The starting design is a nanobody (VHH) that sits across a helix and the neighbouring strands of its target, a DUF493 domain-containing protein from Ignavibacteriota. All structures and binding outcomes described here are predicted, not measured.

Target sequence: MIIGEGNKKPNIEYPCKWTFKVIGNDLEKMIAAMEEVSTGFDYEITSSNISKKGNYFSMNLIVLLNSDTERISIYNLLSERPCIKYIL

Starting design: QVQLQESGGGLVQAGGSLRLSCAASRSIADFDFINWYRQPPGMQRELVATINKDGDTIYADSVKGRFTISRDRARNTVYLQMNSLKPEDTGVYYCNALEWNRRRRRWTWYWGQGTQVTVSS

Computed backbone of the complex, before any changes:
Amino acid sequence: MIIGEGNKKPNIEYPCKWTFKVIGNDLEKMIAAMEEVSTGFDYEITSSNISKKGNYFSMNLIVLLNSDTERISIYNLLSERPCIKYIL
Amino acid sequence: QVQLQESGGGLVQAGGSLRLSCAASRSIADFDFINWYRQPPGMQRELVATINKDGDTIYADSVKGRFTISRDRARNTVYLQMNSLKPEDTGVYYCNALEWNRRRRRWTWYWGQGTQVTVSS
Repeated sequence: MIIGEGNKKPNIEYPCKWTFKVIGNDLEKMIAAMEEVSTGFDYEITSSNISKKGNYFSMNLIVLLNSDTERISIYNLLSERPCIKYIL
Repeated sequence: QVQLQESGGGLVQAGGSLRLSCAASRSIADFDFINWYRQPPGMQRELVATINKDGDTIYADSVKGRFTISRDRARNTVYLQMNSLKPEDTGVYYCNALEWNRRRRRWTWYWGQGTQVTVSS
């Protein structure tokens, strides 16, 4: 199923809106981080629900991106923040 | 334009209990999240507990099992019940509400002024 994944790297056509699902443990710090790394981009931050077992918040950062370089840079900057546990 | 007023802080011995209250000037049903934060002496403010519109809660690991966030929509008030208090729980406790601003397409934060909690050994 997964399977013969000869192609694990998607071919992304830019410009596009990309959604980072940002999971962490502190709303204030998470939202501040998402705003900081998205400065200068067209972006939006929305909430999504956390499971009843969840000890983490889940937020969506939606960014209009022009390149893989921009996407990877945002991912790396977010992943450096201690309040952010996962980015999906 | 939103006012949050904390009360219930004070000096308590380790092992004791306190109940903090946060009275809101607007219906608490309107907010996406209502939170308790604390700022220990000389440290950054940290999240303690959250309750969302659906009543789902999240707690910091350091307080889980000892603290309980709750709300009373009729009194427009959110509470933090703090049991088994430790000196490490000392700090200024802030009530905070967070809502999505549709016009600005931004999250808007409202903060109370804080109430001091001091736990002595």

Numbering is sequential along each chain and follows no antibody scheme. In the binder's CDR3, L98, W107 and W109 gather around I31 of the target helix, with W107 also reaching the strand at target I45. F33 of CDR1 lies against target L27, S47 and F57, while I58 of CDR2 covers target I50, N55, Y56 and F57. The framework takes part too, with Y37 and R45 engaging target E28. Each candidate is made from, and compared with, the best design so far, called the parent.

Binding is first evaluated for Y59R, which is predicted neither to help nor to hurt. Tyrosine and arginine alike only graze target N55 from this CDR2 position, so the new charge probably has little to act on. The parent is kept.

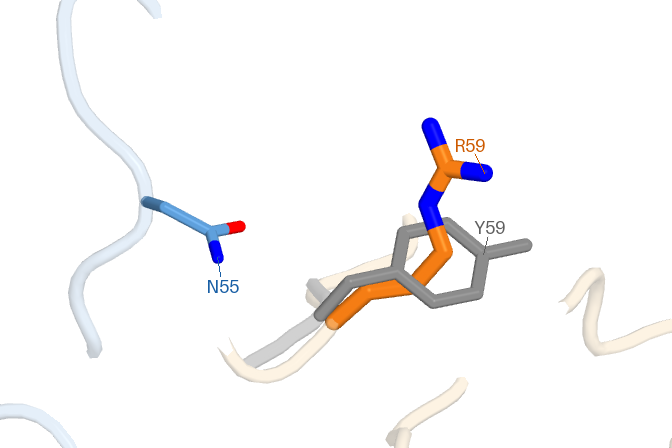
Y59R is shown beside target N55, with the old side chain in gray, the new one in orange and the target residue in blue. Throughout, dashed lines are the polar contacts of just the one model drawn; the text follows the consensus of the predictions, so the two can differ.

If the binder carries N35W, it is expected to bind far less strongly. The CDR1 asparagine makes only marginal contact with target L27, and with tryptophan the complex can no longer be modelled reliably. A plausible inference is that the position has no room for an indole ring.

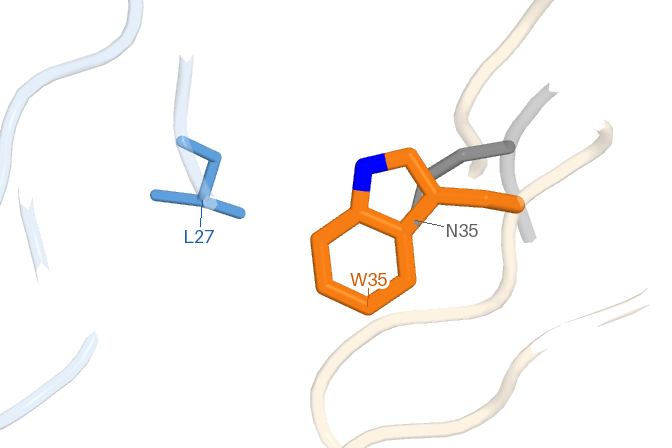
N35W is shown with target L27.

Modelling suggests that F33V greatly loosens binding. In the parent, this CDR1 ring bridges L27 on the target helix and S47 and F57 on its strands. The candidate has no dependable pose to inspect, but a short, branched valine is unlikely to span the same surface.

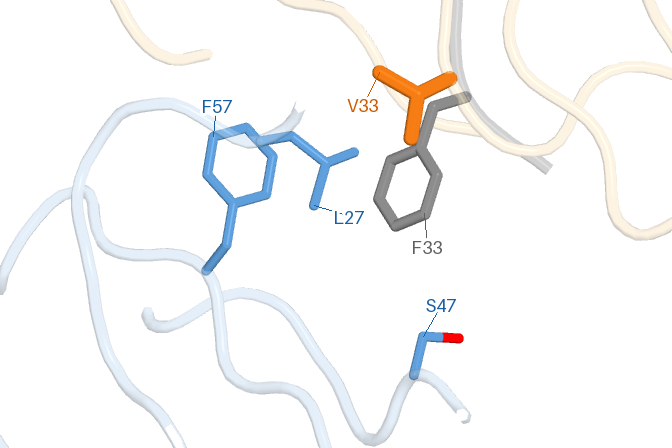
F33V is shown with target L27, S47 and F57.

The CDR2 mutation T57N leaves predicted binding about where it was. Threonine skims target G54, and asparagine skims target I50 instead. Among other shifts, binder R105 moves its salt bridge from target E44 to D42, but there is no net benefit and the mutation is set aside.

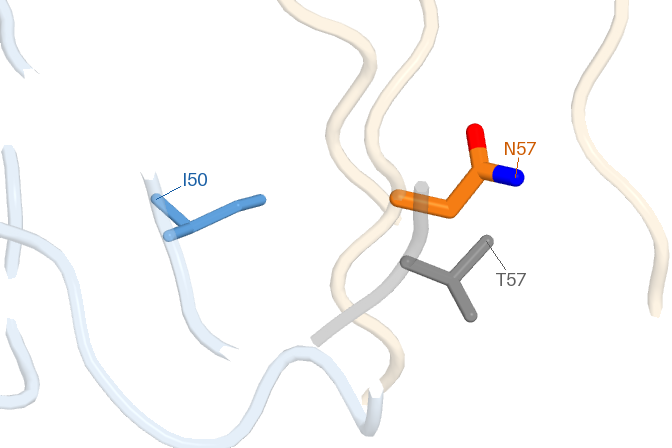
T57N is shown with target I50.

With L98F in CDR3, the binder is expected to hold the target much more weakly. Leucine rests against target I31, whereas the phenylalanine candidate cannot be placed with confidence. Both side chains are hydrophobic, which points to the size or rigidity of the ring as the difficulty.

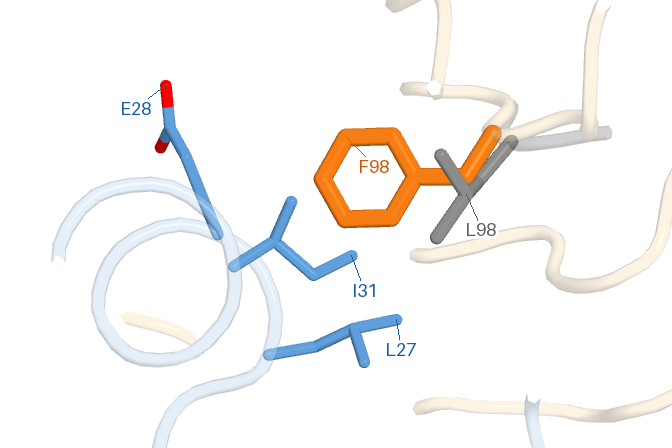
L98F is shown with target L27, E28 and I31.

The modelled complex suggests that R106I does not appreciably change binding. This CDR3 arginine only brushes target Y43, and isoleucine finds no lasting partner, so little appears to be lost or gained. The starting design remains the parent.

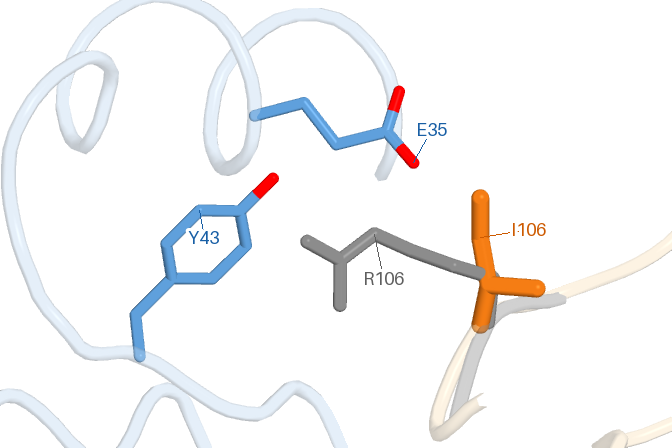
R106I is shown with target E35 and Y43.

Binding is next evaluated for I58K, which is predicted to help greatly. Like isoleucine, the CDR2 lysine lies against target I50, N55 and F57, but it touches G54 in place of Y56. It forms no salt bridge, so its long, flexible chain may simply fit this surface better than a branched one. Elsewhere, binder D32 gains a hydrogen bond to target S47 and binder W100 reaches target Y43, while the salt bridge from binder R105 to target E44 is lost. This candidate becomes the parent.

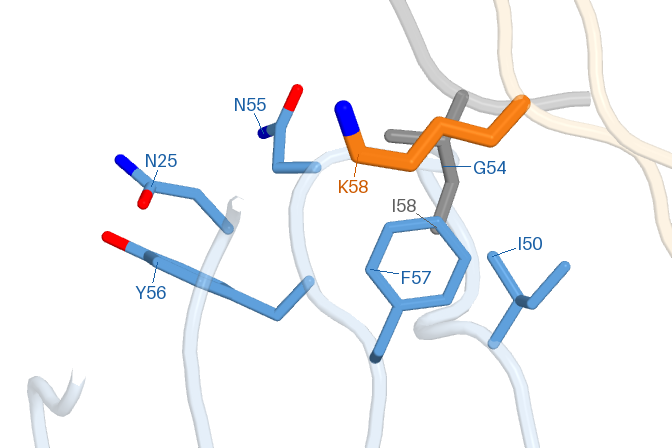
I58K is shown with target N25, I50, G54, N55, Y56 and F57.

If this parent acquires L98Y, it is expected to bind far less strongly. Leucine here touches target L27, and tyrosine reaches both L27 and I31. However, binder W109 loses its hold on target E28 and I31, and binder R45 loses its salt bridge to E28. Taken with L98F, this suggests that an aromatic ring at position 98 crowds its neighbours away from the helix.

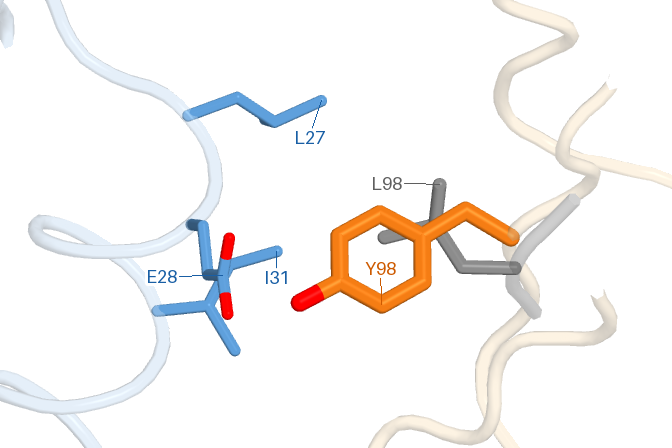
L98Y is shown with target L27, E28 and I31.

The model indicates that D32E, in CDR1, loosens binding by a wide margin. Glutamate keeps the charge of aspartate, along with its packing and hydrogen bond to target S47. The contacts do not explain why an extra methylene costs so much.

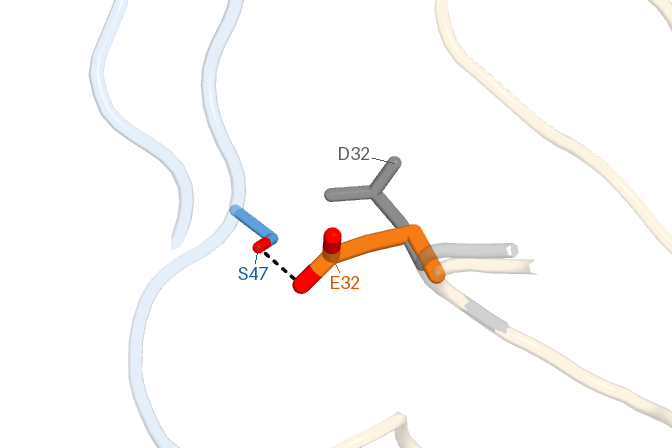
D32E is shown with target S47.

The CDR3 mutation W107F is predicted to help binding. Phenylalanine retains the packing against target I31 and I45 and the backbone hydrogen bond to E35, while giving up target T46 and M59. Binder N52 and D56 gain hydrogen bonds to the backbone of target S48 and I50, respectively, although binder D32 loses its bond to S47. The smaller ring may allow CDR2 to settle more favorably along the strand. The mutation is carried forward with I58K.

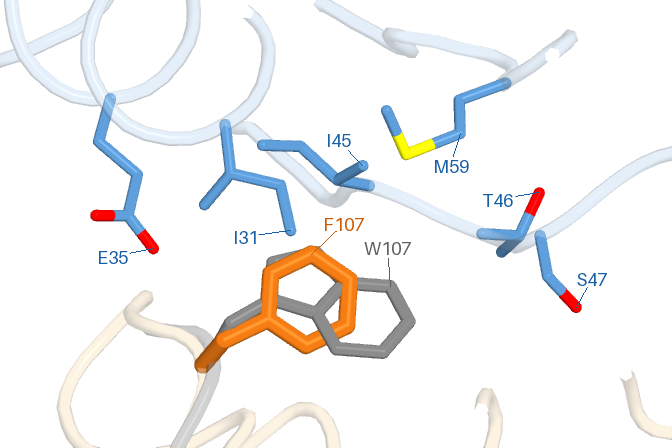
W107F is shown with target I31, E35, I45, T46, S47 and M59.

With W100E, the binder is expected to bind much less tightly. The CDR3 tryptophan lies along target Y43, E44 and I45, whereas glutamate abandons that packing and brings a negative charge close to E44. Lost surface and repulsion probably both contribute, and the hydrogen bonds just gained by binder N52 and D56 disappear as well.

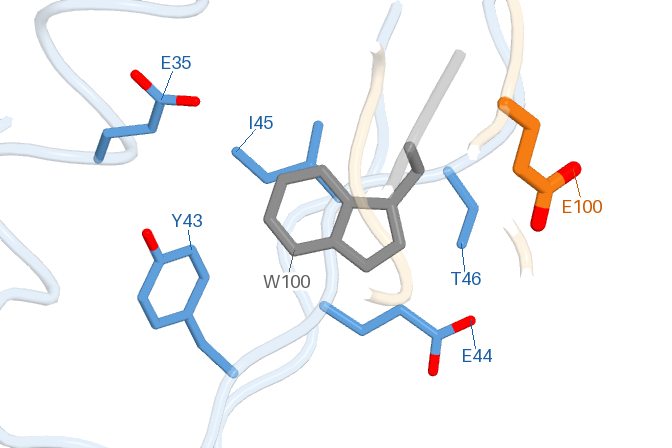
W100E is shown with target E35, Y43, E44, I45 and T46.

The modelled complex suggests that T57I leaves binding essentially unchanged, and the parent stands. Either side chain makes only glancing contact with target I50. As with T57N, the position seems too peripheral for these changes in polarity to matter.

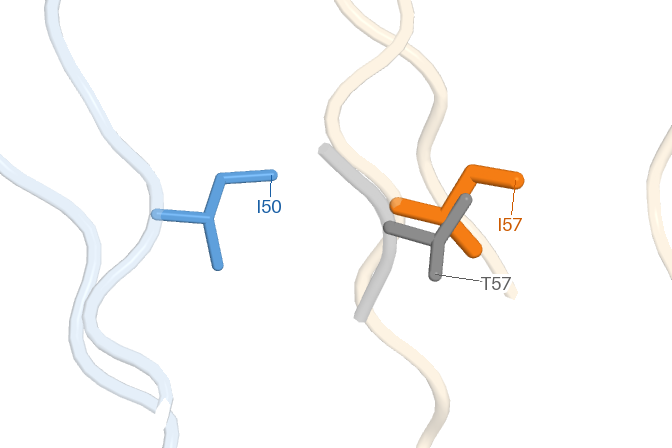
T57I is shown with target I50.

Binding is evaluated for D32W, which is predicted to hurt it severely. Aspartate scarcely reaches target S47 in this parent, while tryptophan spreads over target I45, T46, S47 and S48. At the same time, binder F33 shifts from target S47 and M59 to S48 and F57, and binder D56 loses its hydrogen bond to target I50. The added bulk may therefore gain contact at the expense of a better arrangement nearby.

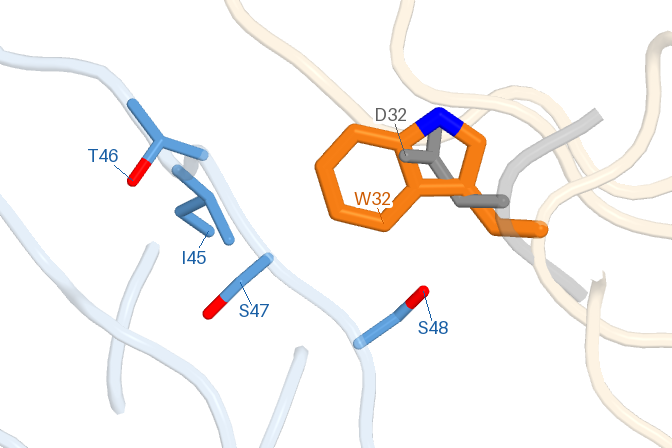
D32W is shown with target I45, T46, S47 and S48.

If F107Q is introduced, the binder is expected to bind far more weakly. The phenylalanine ring covers target I31 and I45, where helix meets strand, and no trustworthy pose emerges with glutamine. A polar amide is presumably a poor partner for these hydrophobic side chains, which accept either of the aromatic residues tried.

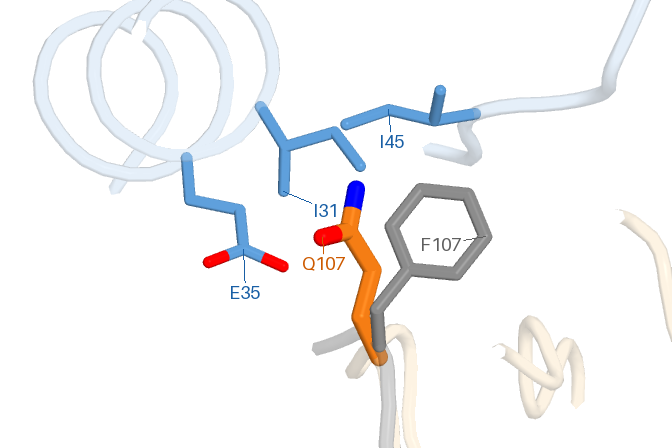
F107Q is laid onto the parent's pose and shown with target I31, E35 and I45.

Modelling suggests that W109M loosens binding relative to the parent. The CDR3 tryptophan rests on target E28 and I31, but methionine keeps only E28. Binder L98 gains contact with target L27, apparently too little to replace a broad ring lying on the helix.

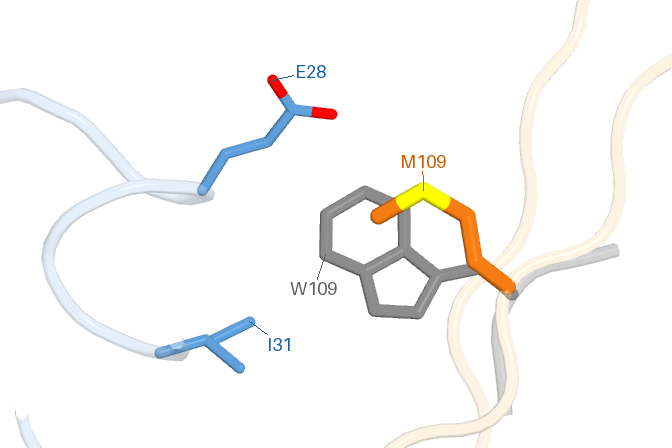
W109M is shown with target E28 and I31.

The mutation K58M is predicted neither to help nor to hurt binding, so lysine stays. Methionine covers the same target residues, I50, N55, Y56 and F57, without the hydrogen bond that lysine makes to the N55 backbone in this parent. This supports the inference that the earlier gain at position 58 owes more to a long, unbranched chain than to positive charge.

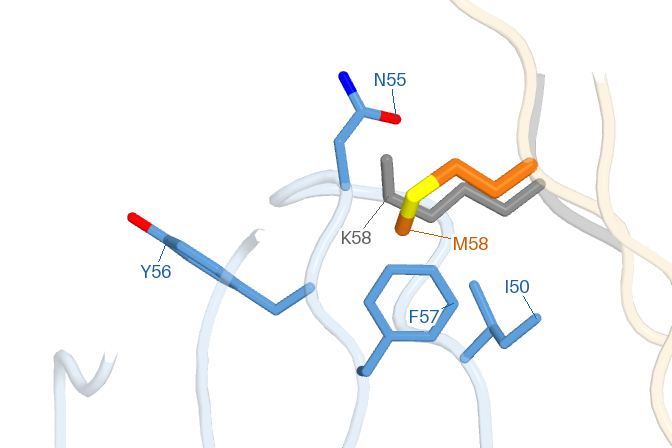
K58M is shown with target I50, N55, Y56 and F57.

The best design overall is I58K/W107F, which has a confidently modelled interface and is predicted to bind far better than the starting design.

Final design: QVQLQESGGGLVQAGGSLRLSCAASRSIADFDFINWYRQPPGMQRELVATINKDGDTKYADSVKGRFTISRDRARNTVYLQMNSLKPEDTGVYYCNALEWNRRRRRFTWYWGQGTQVTVSS

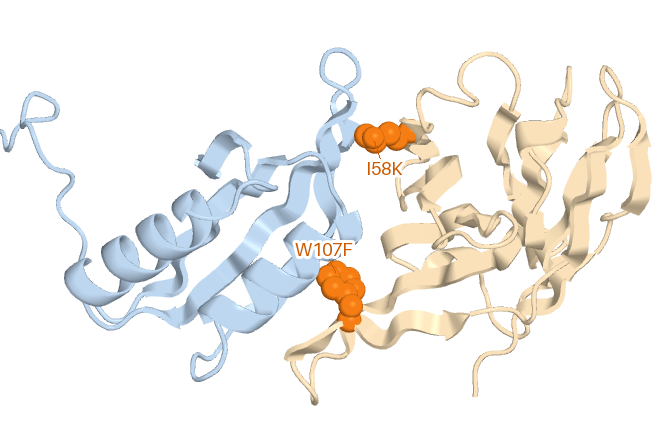
The whole final complex is shown with the target in pale blue, the binder in pale orange and the side chains changed by I58K/W107F as orange spheres.

Against this target, the predictions favor a binder that covers the helix and adjoining strands with aromatic side chains of suitable size. Binder F33 spans target L27, S47 and M59, binder W100 lies along target Y43 to I45, and binder W109 rests on target E28 and I31. Position 107 calls for a ring against target I31 and I45, with phenylalanine preferred to tryptophan. Position 58 does best with a long, unbranched side chain, lysine or methionine, across target I50 and F57. Polar contacts surround this core in the final model, including hydrogen bonds from binder N52 and D56 to the target backbone and salt bridges from binder R102 and R105 to target E44 and D42, though no mutation tests these directly.

The predictions disfavor aromatic rings at binder position 98, tryptophan at 35, and enlarging D32 to glutamate or tryptophan. They also weigh against exchanging the core rings for smaller non-aromatic residues, including an acid next to target E44. The substitutions tried at binder positions 57, 59 and 106, all marginal to the interface when tested, make little difference. Above all, the predictions favor side chains that fit without displacing their neighbours over those that merely touch more of the target.